A methionine in the middle of an exposed β-strand of serine acetyltransferase marks the site for this 87-residue minibinder. All structures and effects described here come from computation, and none has been checked by experiment.

Target sequence: MTFQVDIHPAAKIGRGIMLDHATGIVVGETAVIENDVSILQSVTLGGTGKSGGDRHPKIREGVMIGAGAKILGNIEVGRGAKIGAGSVVLQPVPPHTTAAGVPARIVGKPDSDKPSMDMDQHFKRY

Starting binder: SESAEERFERAFRRALERLREEDEDVRPLRVESPKPGEVRGNRGLKMYPFRIDGREYGVLTPSDIDEAELREMLERLLRRLVRRLRQ

Co-folded model of the target and the binder:
Amino acid sequence: MTFQVDIHPAAKIGRGIMLDHATGIVVGETAVIENDVSILQSVTLGGTGKSGGDRHPKIREGVMIGAGAKILGNIEVGRGAKIGAGSVVLQPVPPHTTAAGVPARIVGKPDSDKPSMDMDQHFKRY
Amino acid sequence: SESAEERFERAFRRALERLREEDEDVRPLRVESPKPGEVRGNRGLKMYPFRIDGREYGVLTPSDIDEAELREMLERLLRRLVRRLRQ
């Protein structure tokens, strides 16, 4: 059993990271992957430009990243977010939301099944 | 006396036993013994491949994780995986 996983030694990797069918995963030098993140095949956590410095994504706790997603730049993917397969994520993703598409947009919150009212009230307070 | 593989296998088995005690429906899953490996070019991480129902998974963890932490991590991870597979 062989995984093709390329994680730069400087990337900050948490605990309990699950790789599901994982081949072709690339994680850049300044990326952060927090605890309990799940990553499917062909995912890239990389940069968008030629500059150095802090330039790679920050993946918060419990995020699930679908197959073929490209998350590019020093952007945050919030706790518990889900990234749809094949998505190109170029902007931050709020916690507990789903982002999908090329370029990715917010396409759902868990409220499609349930408590949108709590999220709406929380959202309005900003 | 004890290899990283032996520690992982023991932690993995204990985590599975805990899940089976908590949720009788865990039994239908076929789980094959894991065999630890290294992440290429990253000595701070270990990857522990395993299979459930013919599908390959891997868990990444810091190389210096102790056994109690490893077991707790595996319990959370496997619980999430089992829940996902049933949906």

That methionine is target M18, and L77 and L81 of the binder's second helix rest against it. The binder's second strand pairs with the target strand, G58 to target L19 and L60 to target I17. Around this core, binder R55, E69 and R76 form salt bridges with target D20, R15 and D36, respectively. Every swap is in the binder and is judged against the current lead, initially the starting design.

Where L60->R is made, predicted affinity drops sharply. The leucine lies against target I17 and L19, whereas the arginine variant has no reliable docked arrangement. A long, charged side chain is probably a poor fit among these hydrocarbon groups.

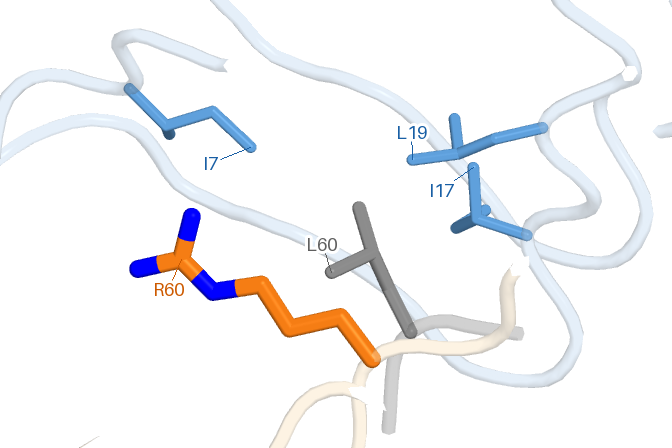
L60->R is overlaid on the earlier pose near target I7, I17 and L19, with the old side chain gray, the new one orange and target residues blue. Here and below, any dashes link polar atoms that lie close in one sampled model; the discussion ignores those that don't recur across predictions.

In the P62->N/L77->W/R84->Y variant, the modelled bond with the target is far weaker than in the current lead. The original residues touch target R15, G16/M18 and M64, respectively, and the variant cannot be placed with confidence. Tryptophan may crowd the helix against the target strand, but the three effects cannot be separated.

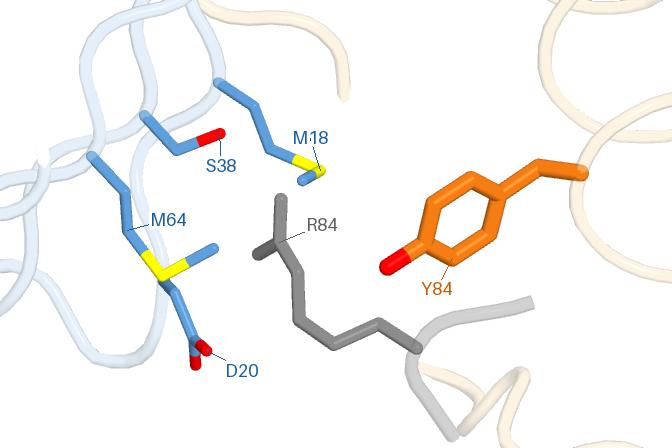
R84->Y is overlaid on the earlier pose near target M18, D20, S38 and M64.

For the M47->K/E56->F variant, we'd expect weaker binding than the current lead's. On the binder's first strand, K47 keeps the methionine's contact with target F3 and hydrogen-bonds to the backbone of target V5, but leaves target L19. On the second strand, F56 spreads across target M1, T2 and F3 and adds a backbone bond to target A22. The pose shifts and binder R55 loses its salt bridge, so the added contacts may not repay what is displaced.

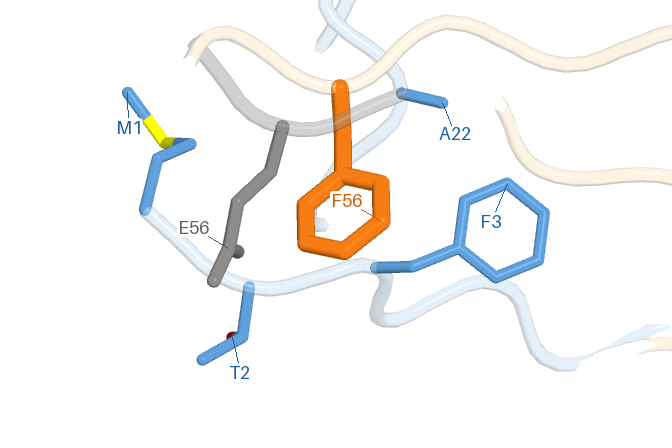
E56->F is shown with target M1, T2, F3 and A22.

In terms of binding the target, P49->V presumably makes the binder superior to the current lead, and it is carried forward. Both residues touch target F3 from the first strand. In the shifted pose, binder F50 and Y57 reach target M18 and binder L60 adds a backbone bond to target G16, while binder E56 lets go of target M1 and H21 and L60 leaves target L19. Valine suits a β-strand better than proline, so the gain may come from how the sheet settles.

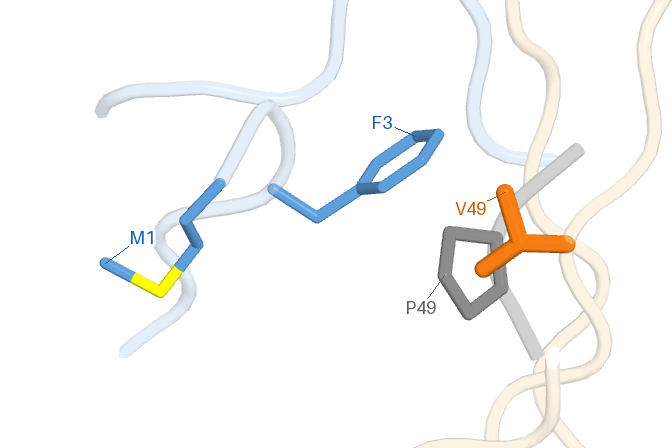
P49->V is shown with target M1 and F3.

In the R83->V/Q87->I variant, the computed interaction with the target is weakened. Neither position, late in the second helix and at the tail, touches the target consistently before or after. The binder shifts and L60 loses its bond to target G16, but local contacts do not explain why.

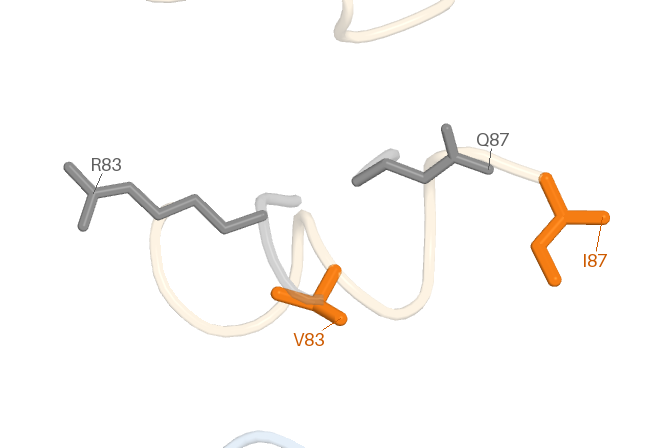
R83->V/Q87->I is shown with the old binder overlaid on the new pose and no target residue near enough to draw.

After E56->K/L81->T, predicted affinity is lower. K56 stays against target F3 and adds hydrogen bonds to the backbone of target M1 and H21. T81 still meets target M18, though with a smaller, more polar surface. As the pose moves, binder M47 leaves target L19 and binder F50 leaves target M18. Poorer hydrophobic packing could be the cost, but neither swap is tested alone.

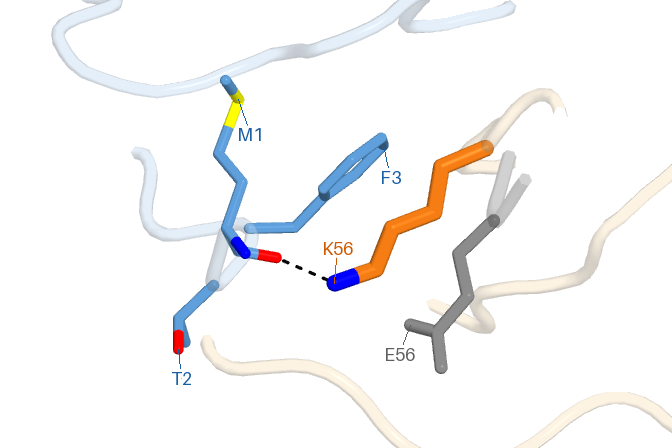
E56->K is shown with target M1, T2 and F3.

Where V39->F is made, modelled affinity is roughly preserved, and the current lead stays. This loop position trades target P9 and A10 for target V5. Neighbouring binder R40 gains backbone bonds to target V5 and I7, while packing on target M18 and L19 thins, so gains and losses may cancel.

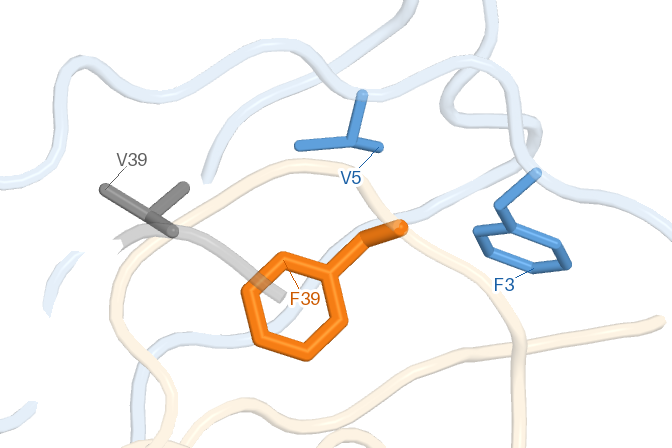
V39->F is shown near target F3 and V5, with the old binder overlaid on the new pose.

In the M47->S variant, the predicted bond is weaker than in the current lead. Methionine spans target F3 and L19, while serine reaches only F3. The binder also shifts, taking F50 and Y57 off target M18. A small polar group seems a poor substitute on this nonpolar patch.

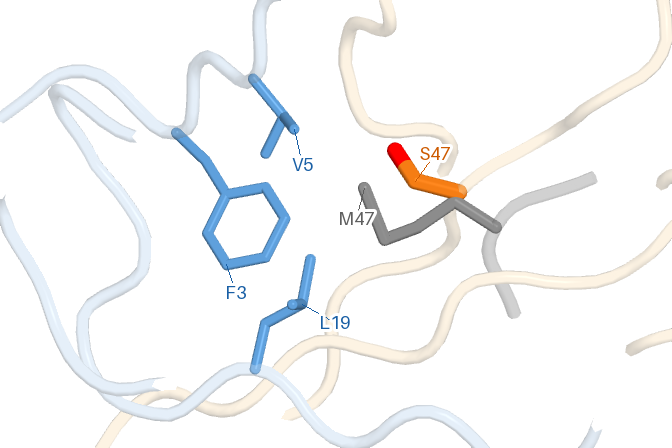
M47->S is shown with target F3, V5 and L19.

For the N42->P/Y57->F variant, we'd expect stronger binding than the current lead's, and both swaps are kept. In the loop, asparagine only grazes target P9 and A11, whereas proline nestles against target I7, P9 and I13. F57 stays beside target D20 but gives up the tyrosine's contact with target M18. In the new pose, binder R40 pairs with the backbone of target V5 and I7. Proline plausibly supplies both nonpolar surface and a stiffer loop, although this comparison cannot divide the credit.

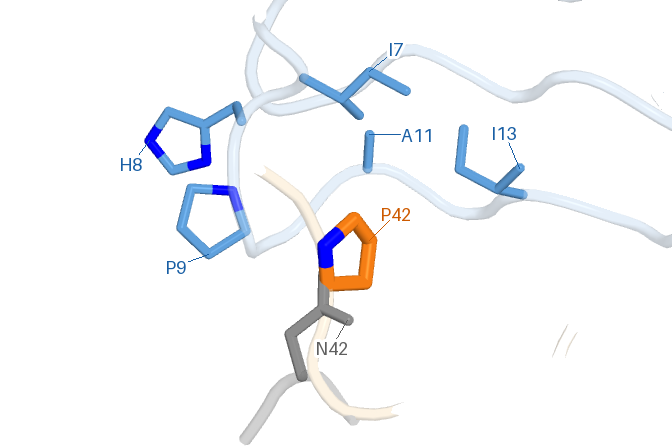
N42->P is shown near target I7, P9 and I13, with the old binder overlaid on the new pose.

As a binder of this target, the L60->N variant is presumably far inferior to the current lead. Asparagine keeps the strand pairing and adds hydrogen bonds to the backbone of target G14, G16 and I17. It still touches I17 but no longer reaches target L19. As with arginine, the likely problem is a polar group in a hydrophobic spot, which extra hydrogen bonds do not offset.

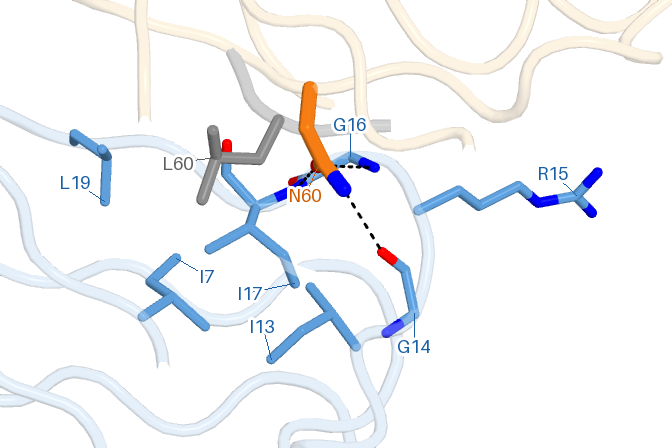
L60->N is shown with target G14, G16, I17 and L19.

In the M47->R variant, the computed interaction is greatly weakened. Both side chains touch target F3, but binder L60 loses its packing on target I17 and binder L77 comes off target G16. Arginine may disturb the adjacent core. Together with the serine and lysine results, this suggests that position 47 prefers a nonpolar residue.

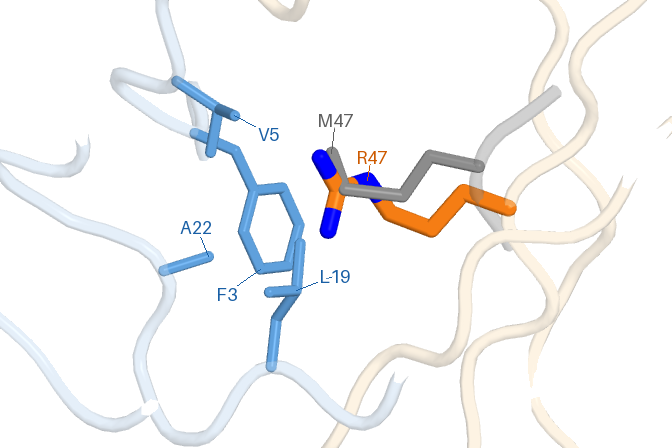
M47->R is shown with target F3, V5, L19 and A22.

After P42->T, predicted affinity is much lower. Threonine holds on to target I7 but loses target P9 and I13, with no other contact changes noted. This isolates position 42 and supports a role for the proline ring, through its packing, its restraint of the loop, or both.

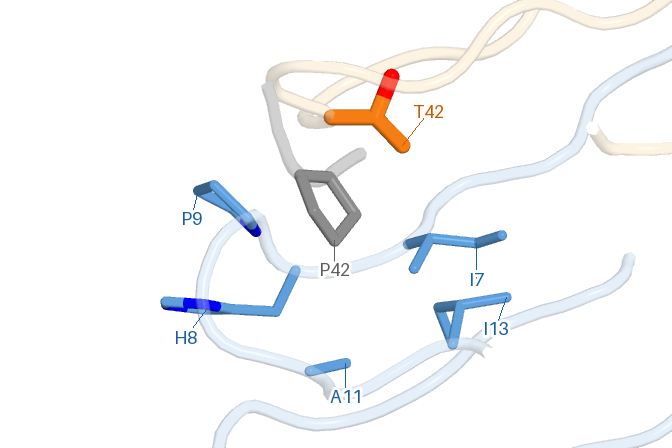
P42->T is shown with target I7, P9 and I13.

Where M73->L is made, modelled affinity falls. Both residues lie against target R15 and G16 from the second helix, and the only loss is binder R80's packing on target D36. Unbranched methionine may follow this surface more closely, though the contacts say little about the cause.

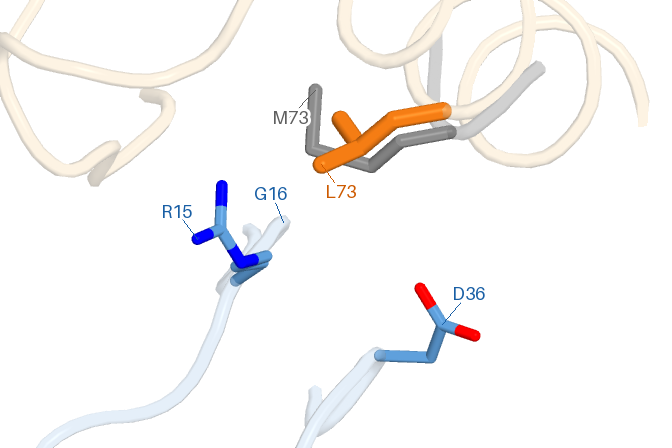
M73->L is shown with target R15, G16 and D36.

In the L60->Y/R76->E variant, the predicted bond is far weaker than in the current lead, and no dependable pose emerges. Tyrosine puts a bulky, hydroxyl-tipped ring where leucine fits against target I17 and L19. Glutamate replaces the salt-bridge partner of target D36 with a like charge. Either could be enough to spoil the fit.

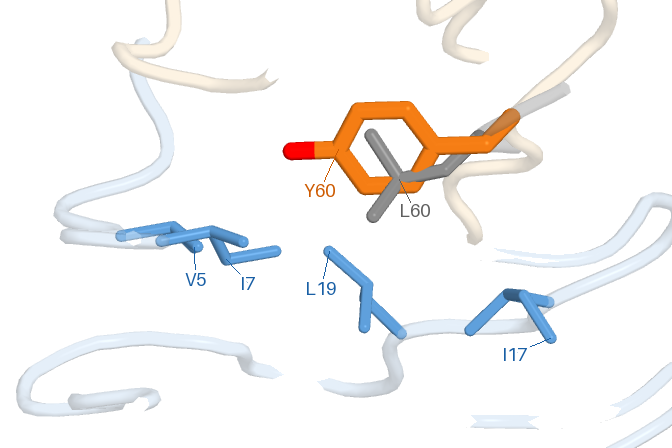
L60->Y is overlaid on the earlier pose near target V5, I7, I17 and L19.

For the P42->K/R84->L variant, we'd expect weaker binding than the current lead's. Lysine retains the contacts with target I7, P9 and I13 and adds hydrogen bonds to the target backbone, though it lacks proline's rigidity. L84 only brushes target M18, forfeiting the arginine's salt bridge to target D20 and hydrogen bond to target S38. Those polar losses are a plausible cause, but a looser loop could contribute too.

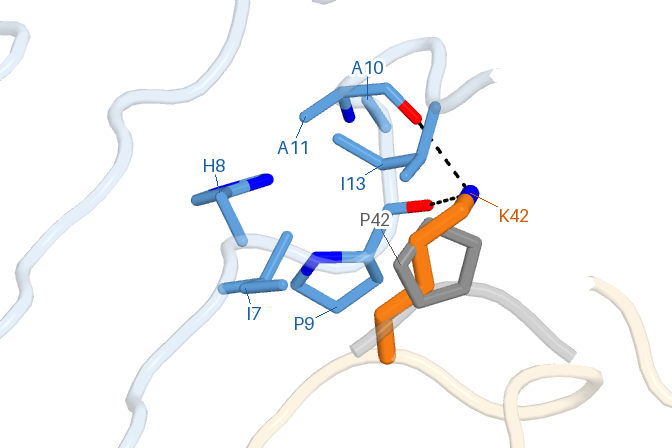
P42->K is shown with target I7, P9, A11 and I13.

In terms of binding, G58->A/R79->Y/L81->V presumably improves on the current lead, and all three swaps are carried forward. A58 keeps the backbone bond to target L19 and now packs against it as well. V81 stays on target M18 and, unlike the earlier threonine, is wholly nonpolar. Position 79 has no consistent target contact with either residue here. Binder P62 also gains target G14, and binder R84 gains target L40. The alanine methyl filling a small gap is an appealing explanation, but it is not isolated.

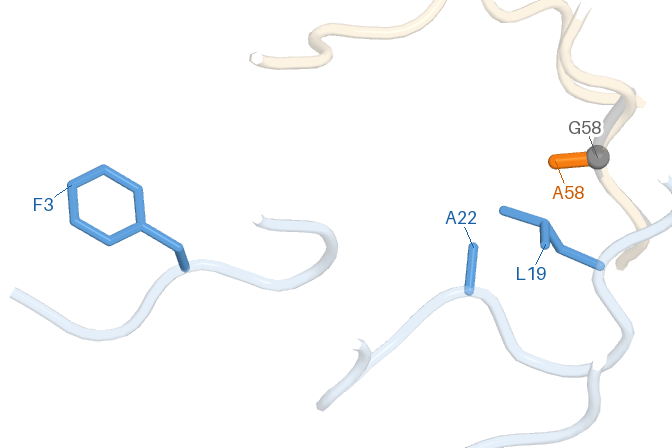
G58->A is shown with target F3, L19 and A22.

In the L60->E variant, the computed interaction is severely weakened. Leucine pairs with the backbone of target G16 and I17 and packs on target I17 and L19, while the glutamate variant finds no trustworthy placement. Both charge signs fare badly here, which points to the cost of burying a polar group.

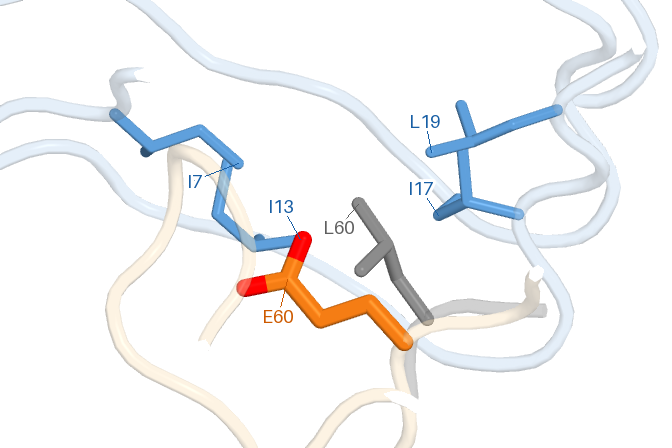
L60->E is overlaid on the earlier pose near target I7, I13, I17 and L19.

After I65->L, predicted affinity is higher, and the swap is kept. Both isomers rest on target R15 from the loop after the second strand, and binder E69 loses its salt bridge to that arginine. Leucine may fit the arginine's aliphatic stem better, but the contacts do not account for the gain.

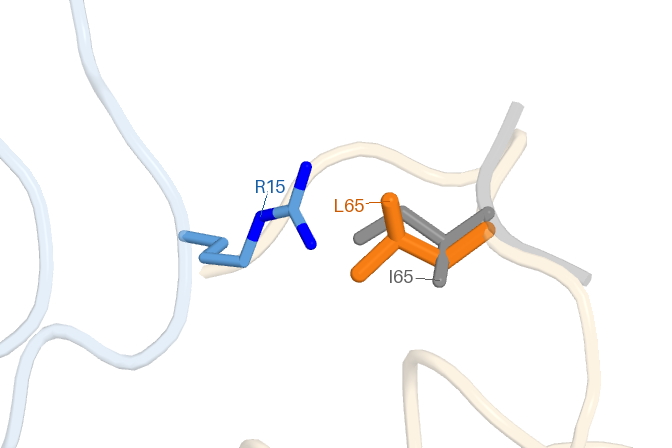
I65->L is shown with target R15.

The best design overall carries N42->P/P49->V/Y57->F/G58->A/I65->L/R79->Y/L81->V and is predicted to bind far better than the start. Its interface is confidently modelled, and in this structure binder Y79 also touches target F123.

Final binder: SESAEERFERAFRRALERLREEDEDVRPLRVESPKPGEVRGPRGLKMYVFRIDGREFAVLTPSDLDEAELREMLERLLYRVVRRLRQ

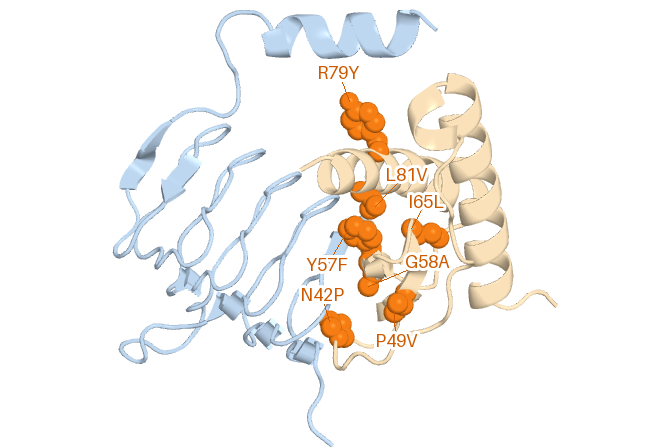
The final complex shows the target in pale blue and the binder in pale orange, with side chains that differ from the start as orange spheres.

The predictions favor a binder that pairs its backbone with two stretches of the target, G16 to L19 and V5 to I7, and covers the nearby side chains with well-fitted nonpolar groups. The clearest preferences are leucine at binder position 60, against target I17 and L19, and proline at 42, against target I7, P9 and I13. Methionine is preferred at 47, near target F3 and V5, and at 73, over target R15 and G16. Valine at 49 and leucine at 65 each help on their own. Alanine at 58, on target L19, and L77 and V81, on target M18, fit the same pattern, with evidence only from combined swaps.

Charge appears best placed around the rim, where binder R55 and R84 meet target D20, R76 and R80 meet target D36, and R40 meets target D6. The models argue against polar or charged residues at 47 and 60, and more tentatively against large rings at 60 or 77 and an acid facing target D36. Above all, they give little reason to trade snug hydrophobic packing for extra hydrogen bonds.